# Nanobody design against a Seleniivibrio CsgD family regulator

Target, a DNA-binding CsgD family transcriptional regulator from Seleniivibrio: MLKRKELTSILDFSLELLNLRTYSGFTSTVMGLKGLFEFDFVHIGAVYFSEEWKMQTFYTNLNVMKEWSPYQYSTSHAPNDPVYHMVSAGKTMMWWEELPPAITTAVGTESSLPNLCGYSFSKVAPDKSRTAVISFGGREFFKNERTEELLYYIYPHLANAYYRLSEMNDIDPGLISGREMDVLRWLKAGKTSWEISKILDISENTVNFHIKNIKRKLNATNRQHAVAIAIANSIIS

Starting nanobody: QVQLVESGGGLVQVGGSLRLSCVVSGSVSSFPGMGWYRQAPGKRREMVADIYIFDYKEYAGSVKGRFTISRDNAKKTSYLQMNNVKPEDTGVYYCRLVSSGEYWGQGTQVTVSS

Computed backbone of the complex, before any changes:
């Protein structure tokens, strides 16, 4: 059971997250959690429900000294990944004796952190386009009822801060919505805006609006450039 | 208007001590991160020390054990205590605040003389 000091810390943490508008503010707030419990990394990503599910990483703090990068982006795809089953089953929390590949790939695929343990928490986006998955862990991280309870109260605020930051126009260009992802995949297949409109049963003007947003988010000059950037950054395959 | 004003810089002898202060003024509702960075002429600005909520602190390797960062949220102030200073500590020291945005001070010169 959490003590009064710990409950006060959760409230203070929540207040700090409420007004964040930059990744640097988010990073500073998350780093402060090291004053409350031990961990090696934190990872925040989103699982997208489409024909081909994937996790896109939006934040990781691998090693305390690693510089935060708003353009650090990776995508993982594994049909049988435990993270997918967690999200599909609607589970809000999991303890992992061995972190799922979708997470370990994002935090250190070159074998820098083998055999990591950790917790993952999930929260569906308000618009239901994706599910945030927030993970804490490390090599010396262990299953602990106090840490689990603390994270249980913290994770919704982290998820909401992520969703808010991802909706702001001055953040990571890799924040492609589920509908924008659908449009982007058909653009890759060479379809015109009219063809995409018929495929997705939406107006051509709506398709062009999504393409405009895709180009802005990827900092692309035209739709072909947007597809090239998306492939190069593993946003699509 | 958020402003950061550094003070306490100046000339200090090798092995001596100096305390830098940074006062934050203006409408700031939260202080998730405060820090000190430094820049020597012709070099990149580098992190010296950061302090986060819950008093978690980080230091550059070159200053660990010699420098101590602290803060007083009631006074909206961060401090950098510099002990046993070395010639390589010479540079312009900038206060940094991470809050609703990222804010920097004008800098204060620290010069370590032999």
């Amino acid at each position: 059971m959490l003590k009064r000091k710990e409950l006060t810390s959760i409230l203070d943490f929540s207040l700090e997250l409420l007004n964040l508008r930059t990744y640097s503010g988010f990073t500073s707030t998350v780093m402060g959690l090291k004053g409350l419990f031990e961990f090696d990394f934190v990872h925040i990503g989103a699982v997208y429900f489409s024909e081909e599910w994937k996790m896109q990483t939006f934040y990781t703090n691998l090693n305390v000294m690693k510089e935060w990068s708003p353009y650090q982006y990776s995508t993982s795809h594994a049909p049988n990944d435990p993270v997918y089953h967690m999200v599909s089953a609607g589970k809000t929390m999991m303890w992992w004796e061995e972190l799922p590949p979708a997470i370990t790939t994002a935090v250190g695929t070159e074998s820098s952190l083998p055999n990591l343990c950790g917790y993952s928490f999930s929260k569906v986006a308000p618009d239901k386009s994706r599910t945030a998955v927030i993970s804490f862990g490390g090599r010396e991280f262990f299953k602990n009822e106090r840490t689990e309870e603390l994270l249980y109260y913290i994770y919704p605020h982290l998820a909401n801060a992520y969703y808010r930051l991802s909706e702001m126009n001055d953040i990571d260009p890799g924040l492609i919505s589920g509908r924008e992802m659908d449009v982007l995949r058909w653009l890759k297949a060479g379809k015109t805006s009219w063809e995409i409109s018929k495929i997705l049963d939406i107006s051509e003007n709506t398709v062009n609006f999504h393409i405009k947003n895709i180009k802005r988010k990827l900092n692309a000059t035209n739709r072909q450039h947007a597809v090239a950037i998306a492939i190069a950054n593993s946003i699509i395959s | 208007q958020v402003q950061l004003v550094e003070s306490g810089g100046g000339l200090v002898q090798v092995g001596g001590s100096l305390r830098l202060s940074c006062v934050v003024s203006g409408s700031v509702s939260s202080f998730p991160g405060m820090g000190w960075y430094r820049q020597a002429p012709g070099k990149r600005r580098e992190m010296v020390a950061d302090i986060y909520i819950f008093d978690y602190k980080e230091y550059a390797g070159s200053v660990k054990g010699r420098f101590t960062i602290s803060r007083d949220n009631a006074k909206k102030t961060s401090y950098l205590q510099m002990n046993n200073v070395k010639p390589e500590d010479t540079g312009v020291y900038y206060c940094r605040l991470v809050s609703s945005g990222e804010y920097w001070g004008q800098g204060t010169q620290v010069t370590v003389s032999s």

The site is mostly helical, comprising target S9, F13, E16, S24, G25, S28, T29, M31, G32, K34, G35 and L36, plus loop residues L20 and T22. Both chains are numbered sequentially, not by an antibody scheme.

Initially, the binder's CDR1 hydrogen-bonds to target E16 through S30 and rests P32 against target E16 and T29. CDR2 contributes Y52, I53, F54 and Y56, while V98 in CDR3 meets target S24, G25 and S28.

All structures and outcomes here come from computation, not experiment. Each variant is built on and compared with the parent sequence, meaning the best design so far.

## 1. I53L/E102D

Our calculations indicate that I53L/E102D favors complex formation with the target. Binder I53 lies against target E16, T29 and G32, whereas its differently branched isomer leucine keeps only E16. Binder position 102 stays acidic and only grazes target S24. These contacts do not explain the gain. Both replacements enter the parent sequence.

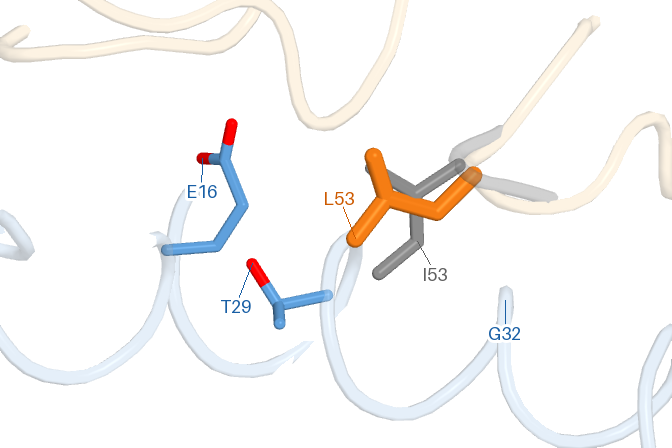
I53L near target E16, T29 and G32, with the old binder overlaid on the new pose (old side chain gray, new orange, target residues blue). The close-ups each come from a single predicted structure, whose polar contacts are dashed; the text goes by what most predictions agree on, which may be fewer bonds.

## 2. G33T/Y52G

The G33T/Y52G variant's affinity is estimated to be far lower than that of the parent sequence. Beforehand, binder Y52 covers target S28 and M31, and binder G33 just reaches S28. The variant cannot be placed reliably on the target. Losing the ring plausibly removes packing surface and loosens CDR2, though the threonine may also contribute. Neither replacement is kept.

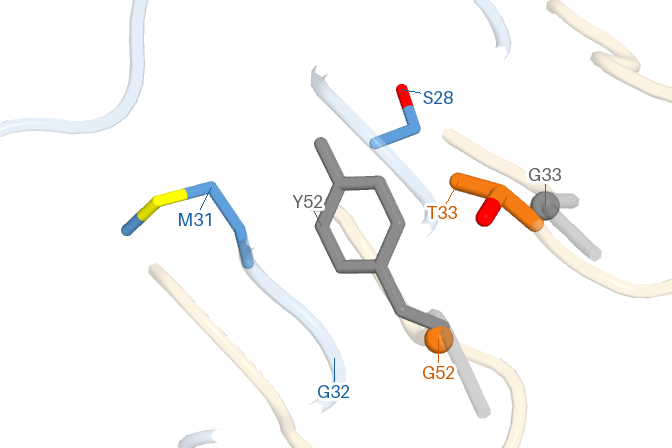
Y52G and G33T beside target S28, M31 and G32.

## 3. Y56K/D102I

Under Y56K/D102I, predicted binding is much worse, and no dependable pose emerges. In the parent sequence, binder Y56 rests on target M31 and K34, while binder D102 skims target S24. A lysine near target K34 could be repelled, and removing the aspartate makes the binder more positive still. Both replacements are dropped.

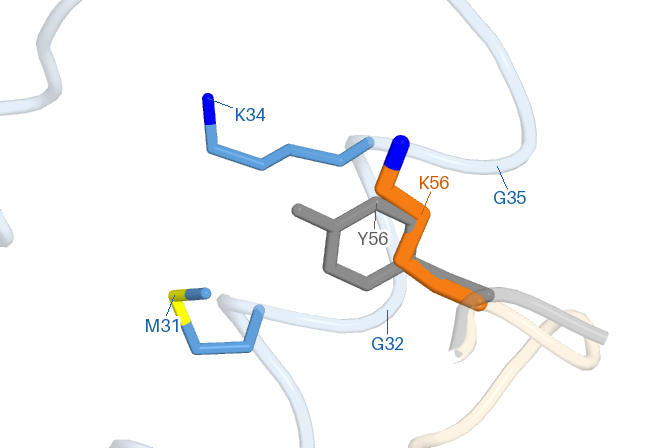
Y56K overlaid on the earlier pose, with target M31, G32, K34 and G35.

## 4. G33L/Y52F

Calculations indicate that G33L/Y52F promotes complex formation. Binder L33 presses against target S28, which glycine scarcely reaches, while binder V98 loses its packing there. Binder F52 retains target S28 and M31 and adds G32. Hydrophobic bulk may suit this stretch because small target residues leave the helix surface accessible, although the two effects cannot be separated. This variant becomes the parent sequence.

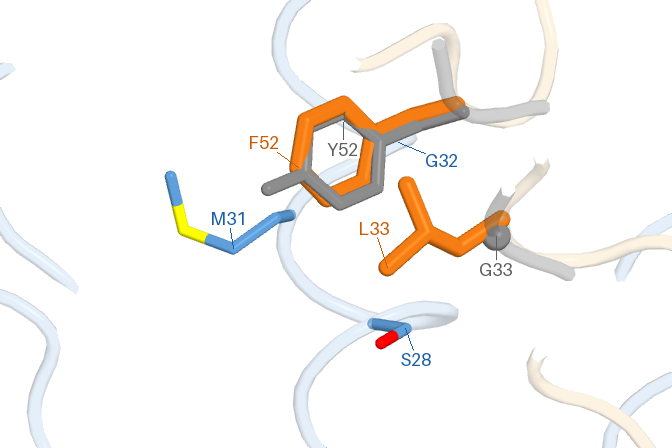
Y52F and G33L with target S28, M31 and G32.

## 5. F52R/L53T/F54W/S99G

The estimated affinity of F52R/L53T/F54W/S99G is far below that of the parent sequence, with no trustworthy model of the complex. Before the change, binder F52 covers target S28, M31 and G32, and binder L53 meets target E16 and T29. Binder F54 spans target S9, F13, G32, G35 and L36, whereas binder S99 is peripheral. Adding charge, polarity and bulk to the hydrophobic CDR2 patch probably disrupts it, but no single replacement can be blamed. The parent sequence stands.

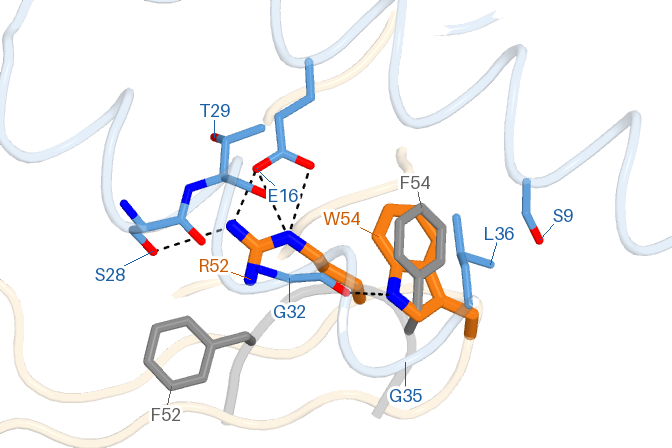
F54W and F52R among target S9, E16, S28, T29, G32, G35 and L36.

## 6. F31Y/P32A/K57T/S100D

With F31Y/P32A/K57T/S100D, modelled binding is essentially unaffected. Binder position 31 goes from a glancing contact with target E16 to a backbone hydrogen bond, while the smaller A32 loses E16 but keeps target S28 and T29. Those changes may offset each other. Binder position 57 makes no lasting contact either way, and position 100 trades a faint touch on target T22 for N19 and R21. Nothing is carried forward.

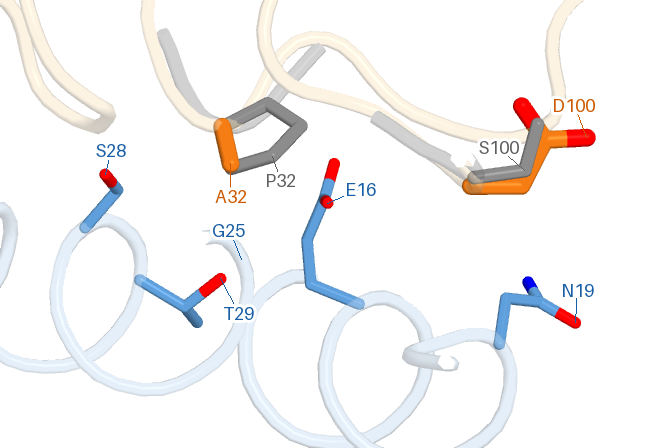
P32A and S100D with target E16, N19, G25, S28 and T29.

## 7. P32K/Y56P

Our calculations suggest that P32K/Y56P is roughly neutral toward complex formation. Binder K32 forms a salt bridge with target E16 and lies along L20 and G25 instead of S28 and T29. Binder P56 keeps target K34 and exchanges M31 for G32 and G35. Elsewhere, binder F54 gains target D12, and binder L53 loses target T29. The salt bridge may be balanced by lost packing or the cost of desolvating its charges. The parent sequence is retained.

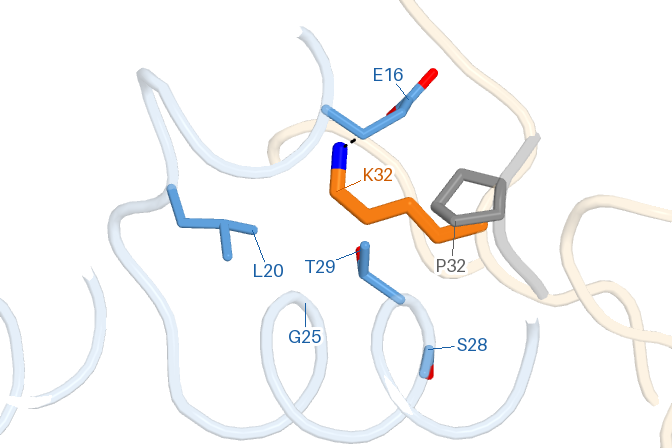
P32K with target E16, L20, G25, S28 and T29, the old binder superimposed on the new pose.

## 8. F54Y/Y56W

The F54Y/Y56W variant's affinity is estimated to be lower than that of the parent sequence. Binder Y54 hydrogen-bonds to the backbone of target S9 and preserves most of phenylalanine's packing, but loses G32. Binder W56 holds target K34 while swapping M31 for G35. One or both larger side chains may fit less well, despite the new hydrogen bond. The pair is discarded.

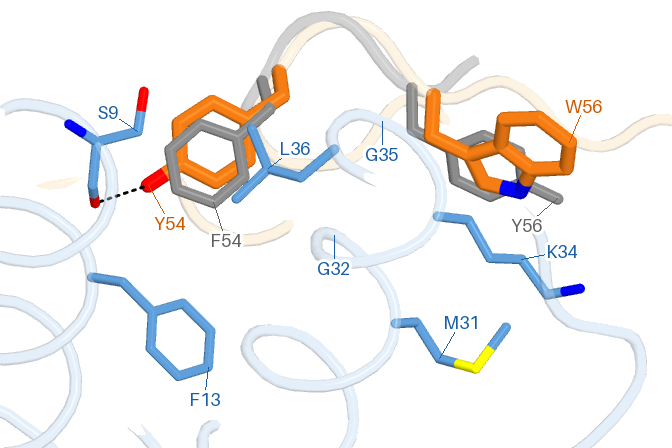
F54Y and Y56W against target S9, F13, M31, G32, K34, G35 and L36.

## 9. S30W/F52L/Y56H/V98N

Under S30W/F52L/Y56H/V98N, binding is predicted to be far worse, and the binder's placement becomes uncertain. The replacements remove the serine that hydrogen-bonds to target E16, alter the rings lying on target M31, and make the valine against target S24 polar. Crowding by tryptophan and reduced hydrophobic packing are both possible causes. None is adopted.

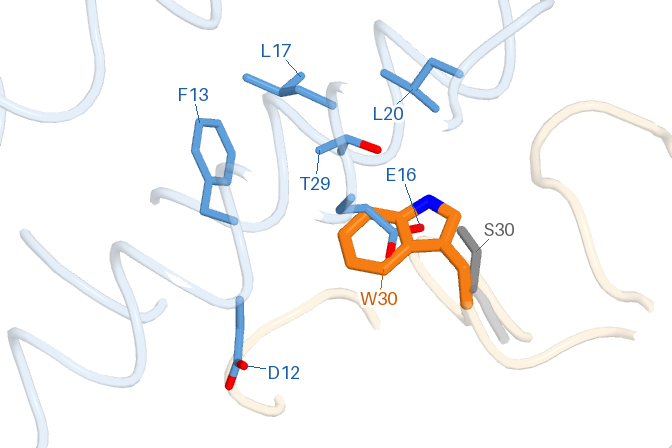
S30W laid onto the earlier pose, near target D12, F13, E16, L17, L20 and T29.

## 10. F31Y/P32L/F52Y/Y56F

By our calculations, F31Y/P32L/F52Y/Y56F favors complex formation. Binder L32 keeps target E16 and reaches G25 in place of S28 and T29. The binder's rings at 52 and 56 keep their partners, Y31 has no persistent contact, and V98 loses its packing on target S24. Leucine may fit the helix better, or F56 may better suit the nonpolar parts of target M31 and K34, but neither is tested alone. All four replacements join the parent sequence.

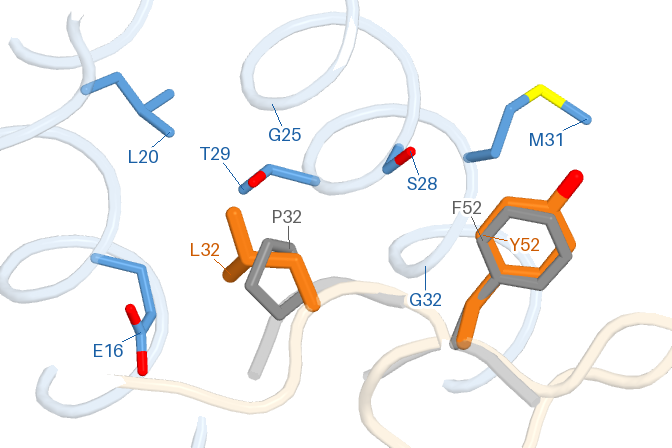
P32L and F52Y with target E16, L20, G25, S28, T29, M31 and G32.

## 11. S30N/F54V

The affinity of S30N/F54V is expected to fall far short of the parent sequence's. Binder F54 contacts target S9, F13, G35 and L36, whereas valine reaches only F13. Binder N30 turns a marginal contact with target E16 into a hydrogen bond and packing, and binder L53, F56 and V98 pick up target F13, G35 and S28, respectively. Given those gains, the missing ring is the likelier cause, though it is not isolated. The parent sequence is unchanged.

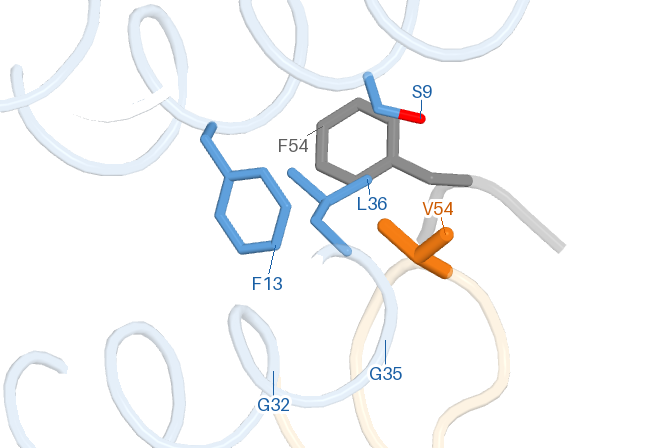
F54V among target S9, F13, G32, G35 and L36.

## 12. F56Q/D102S

With F56Q/D102S, computed binding is much worse, and no reliable complex is obtained. Binder F56 had covered target M31 and K34, a surface that polar glutamine may match poorly. Binder D102 only brushes target S24, but its charge is also lost in variant 3, so a role for it cannot be excluded. Neither replacement is retained.

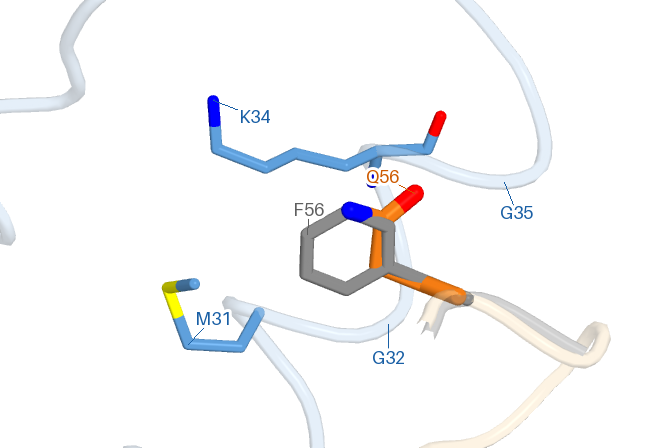
F56Q beside target M31, G32, K34 and G35.

## 13. L53G/F56Y

Our calculations indicate that L53G/F56Y disfavors complex formation. Binder L53 sits against target T29, whereas glycine merely grazes G32. Binder Y56 keeps target K34 but loses M31. Reduced packing and a more flexible CDR2 could account for the decline. The parent sequence stays.

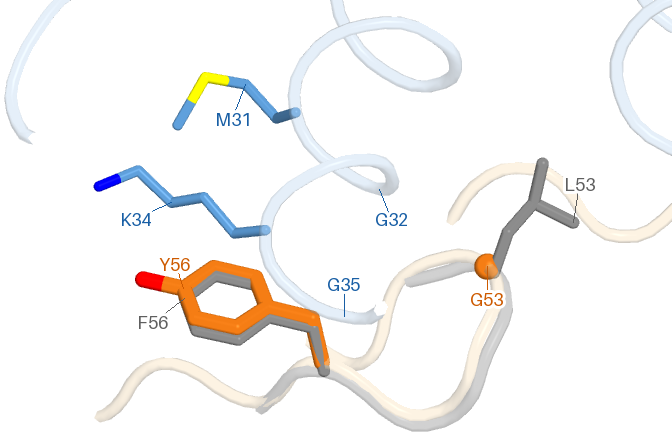
F56Y and L53G with target M31, G32, K34 and G35, the old binder overlaid on the new pose.

## 14. F56Y/V98I

The F56Y/V98I variant's affinity is estimated to be close to that of the parent sequence. Binder Y56 again loses target M31, while the larger I98 settles against target S24 and S28, which valine hardly reaches. This points toward L53G as the main liability in variant 13, unless I98 is compensating for Y56 here. The pair is not carried forward.

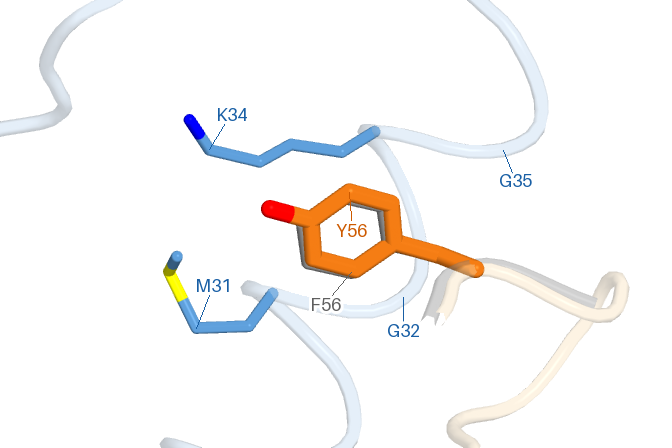
F56Y near target M31, G32, K34 and G35.

## Final design and target preferences

Variant 10 is the best overall and is predicted to bind far better than the starting nanobody. It carries F31Y/P32L/G33L/I53L/Y56F/E102D, with position 52 back at tyrosine.

Final sequence: QVQLVESGGGLVQVGGSLRLSCVVSGSVSSYLLMGWYRQAPGKRREMVADIYLFDFKEYAGSVKGRFTISRDNAKKTSYLQMNNVKPEDTGVYYCRLVSSGDYWGQGTQVTVSS

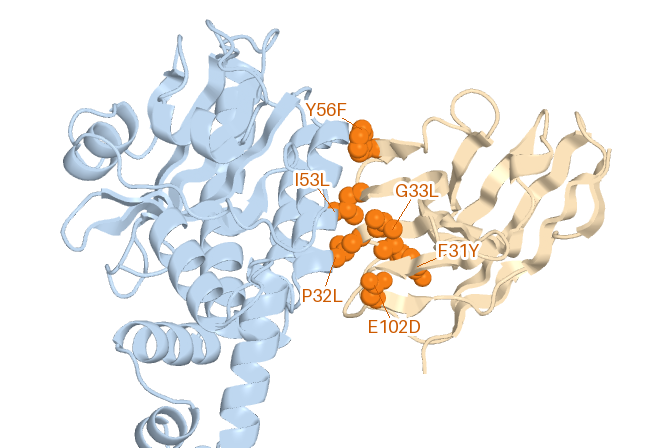
The final complex, with the target pale blue, the binder pale orange and side chains that differ from the start as orange spheres.

The predictions favor a largely hydrophobic binder face centered on CDR2, although every positional preference is inferred from combined replacements. That face has tyrosine or phenylalanine at 52 over target S28, M31 and G32, leucine at 53 against target T29, and phenylalanine at 54 among target S9, F13, G35 and L36. Binder position 56, beside target M31 and K34, suits phenylalanine or tyrosine, with proline tolerated alongside P32K. In CDR1, the favored design places leucine at 32 against target E16 and G25, and at 33 against target S28.

The predictions disfavor variants that remove the ring at binder position 52 or 54, enlarge 54 and 56 together, reduce 53 to glycine, or put lysine or glutamine at 56 while removing D102. Variants with new hydrogen bonds or a salt bridge show no net predicted gain, so preserving CDR2 packing appears to matter more.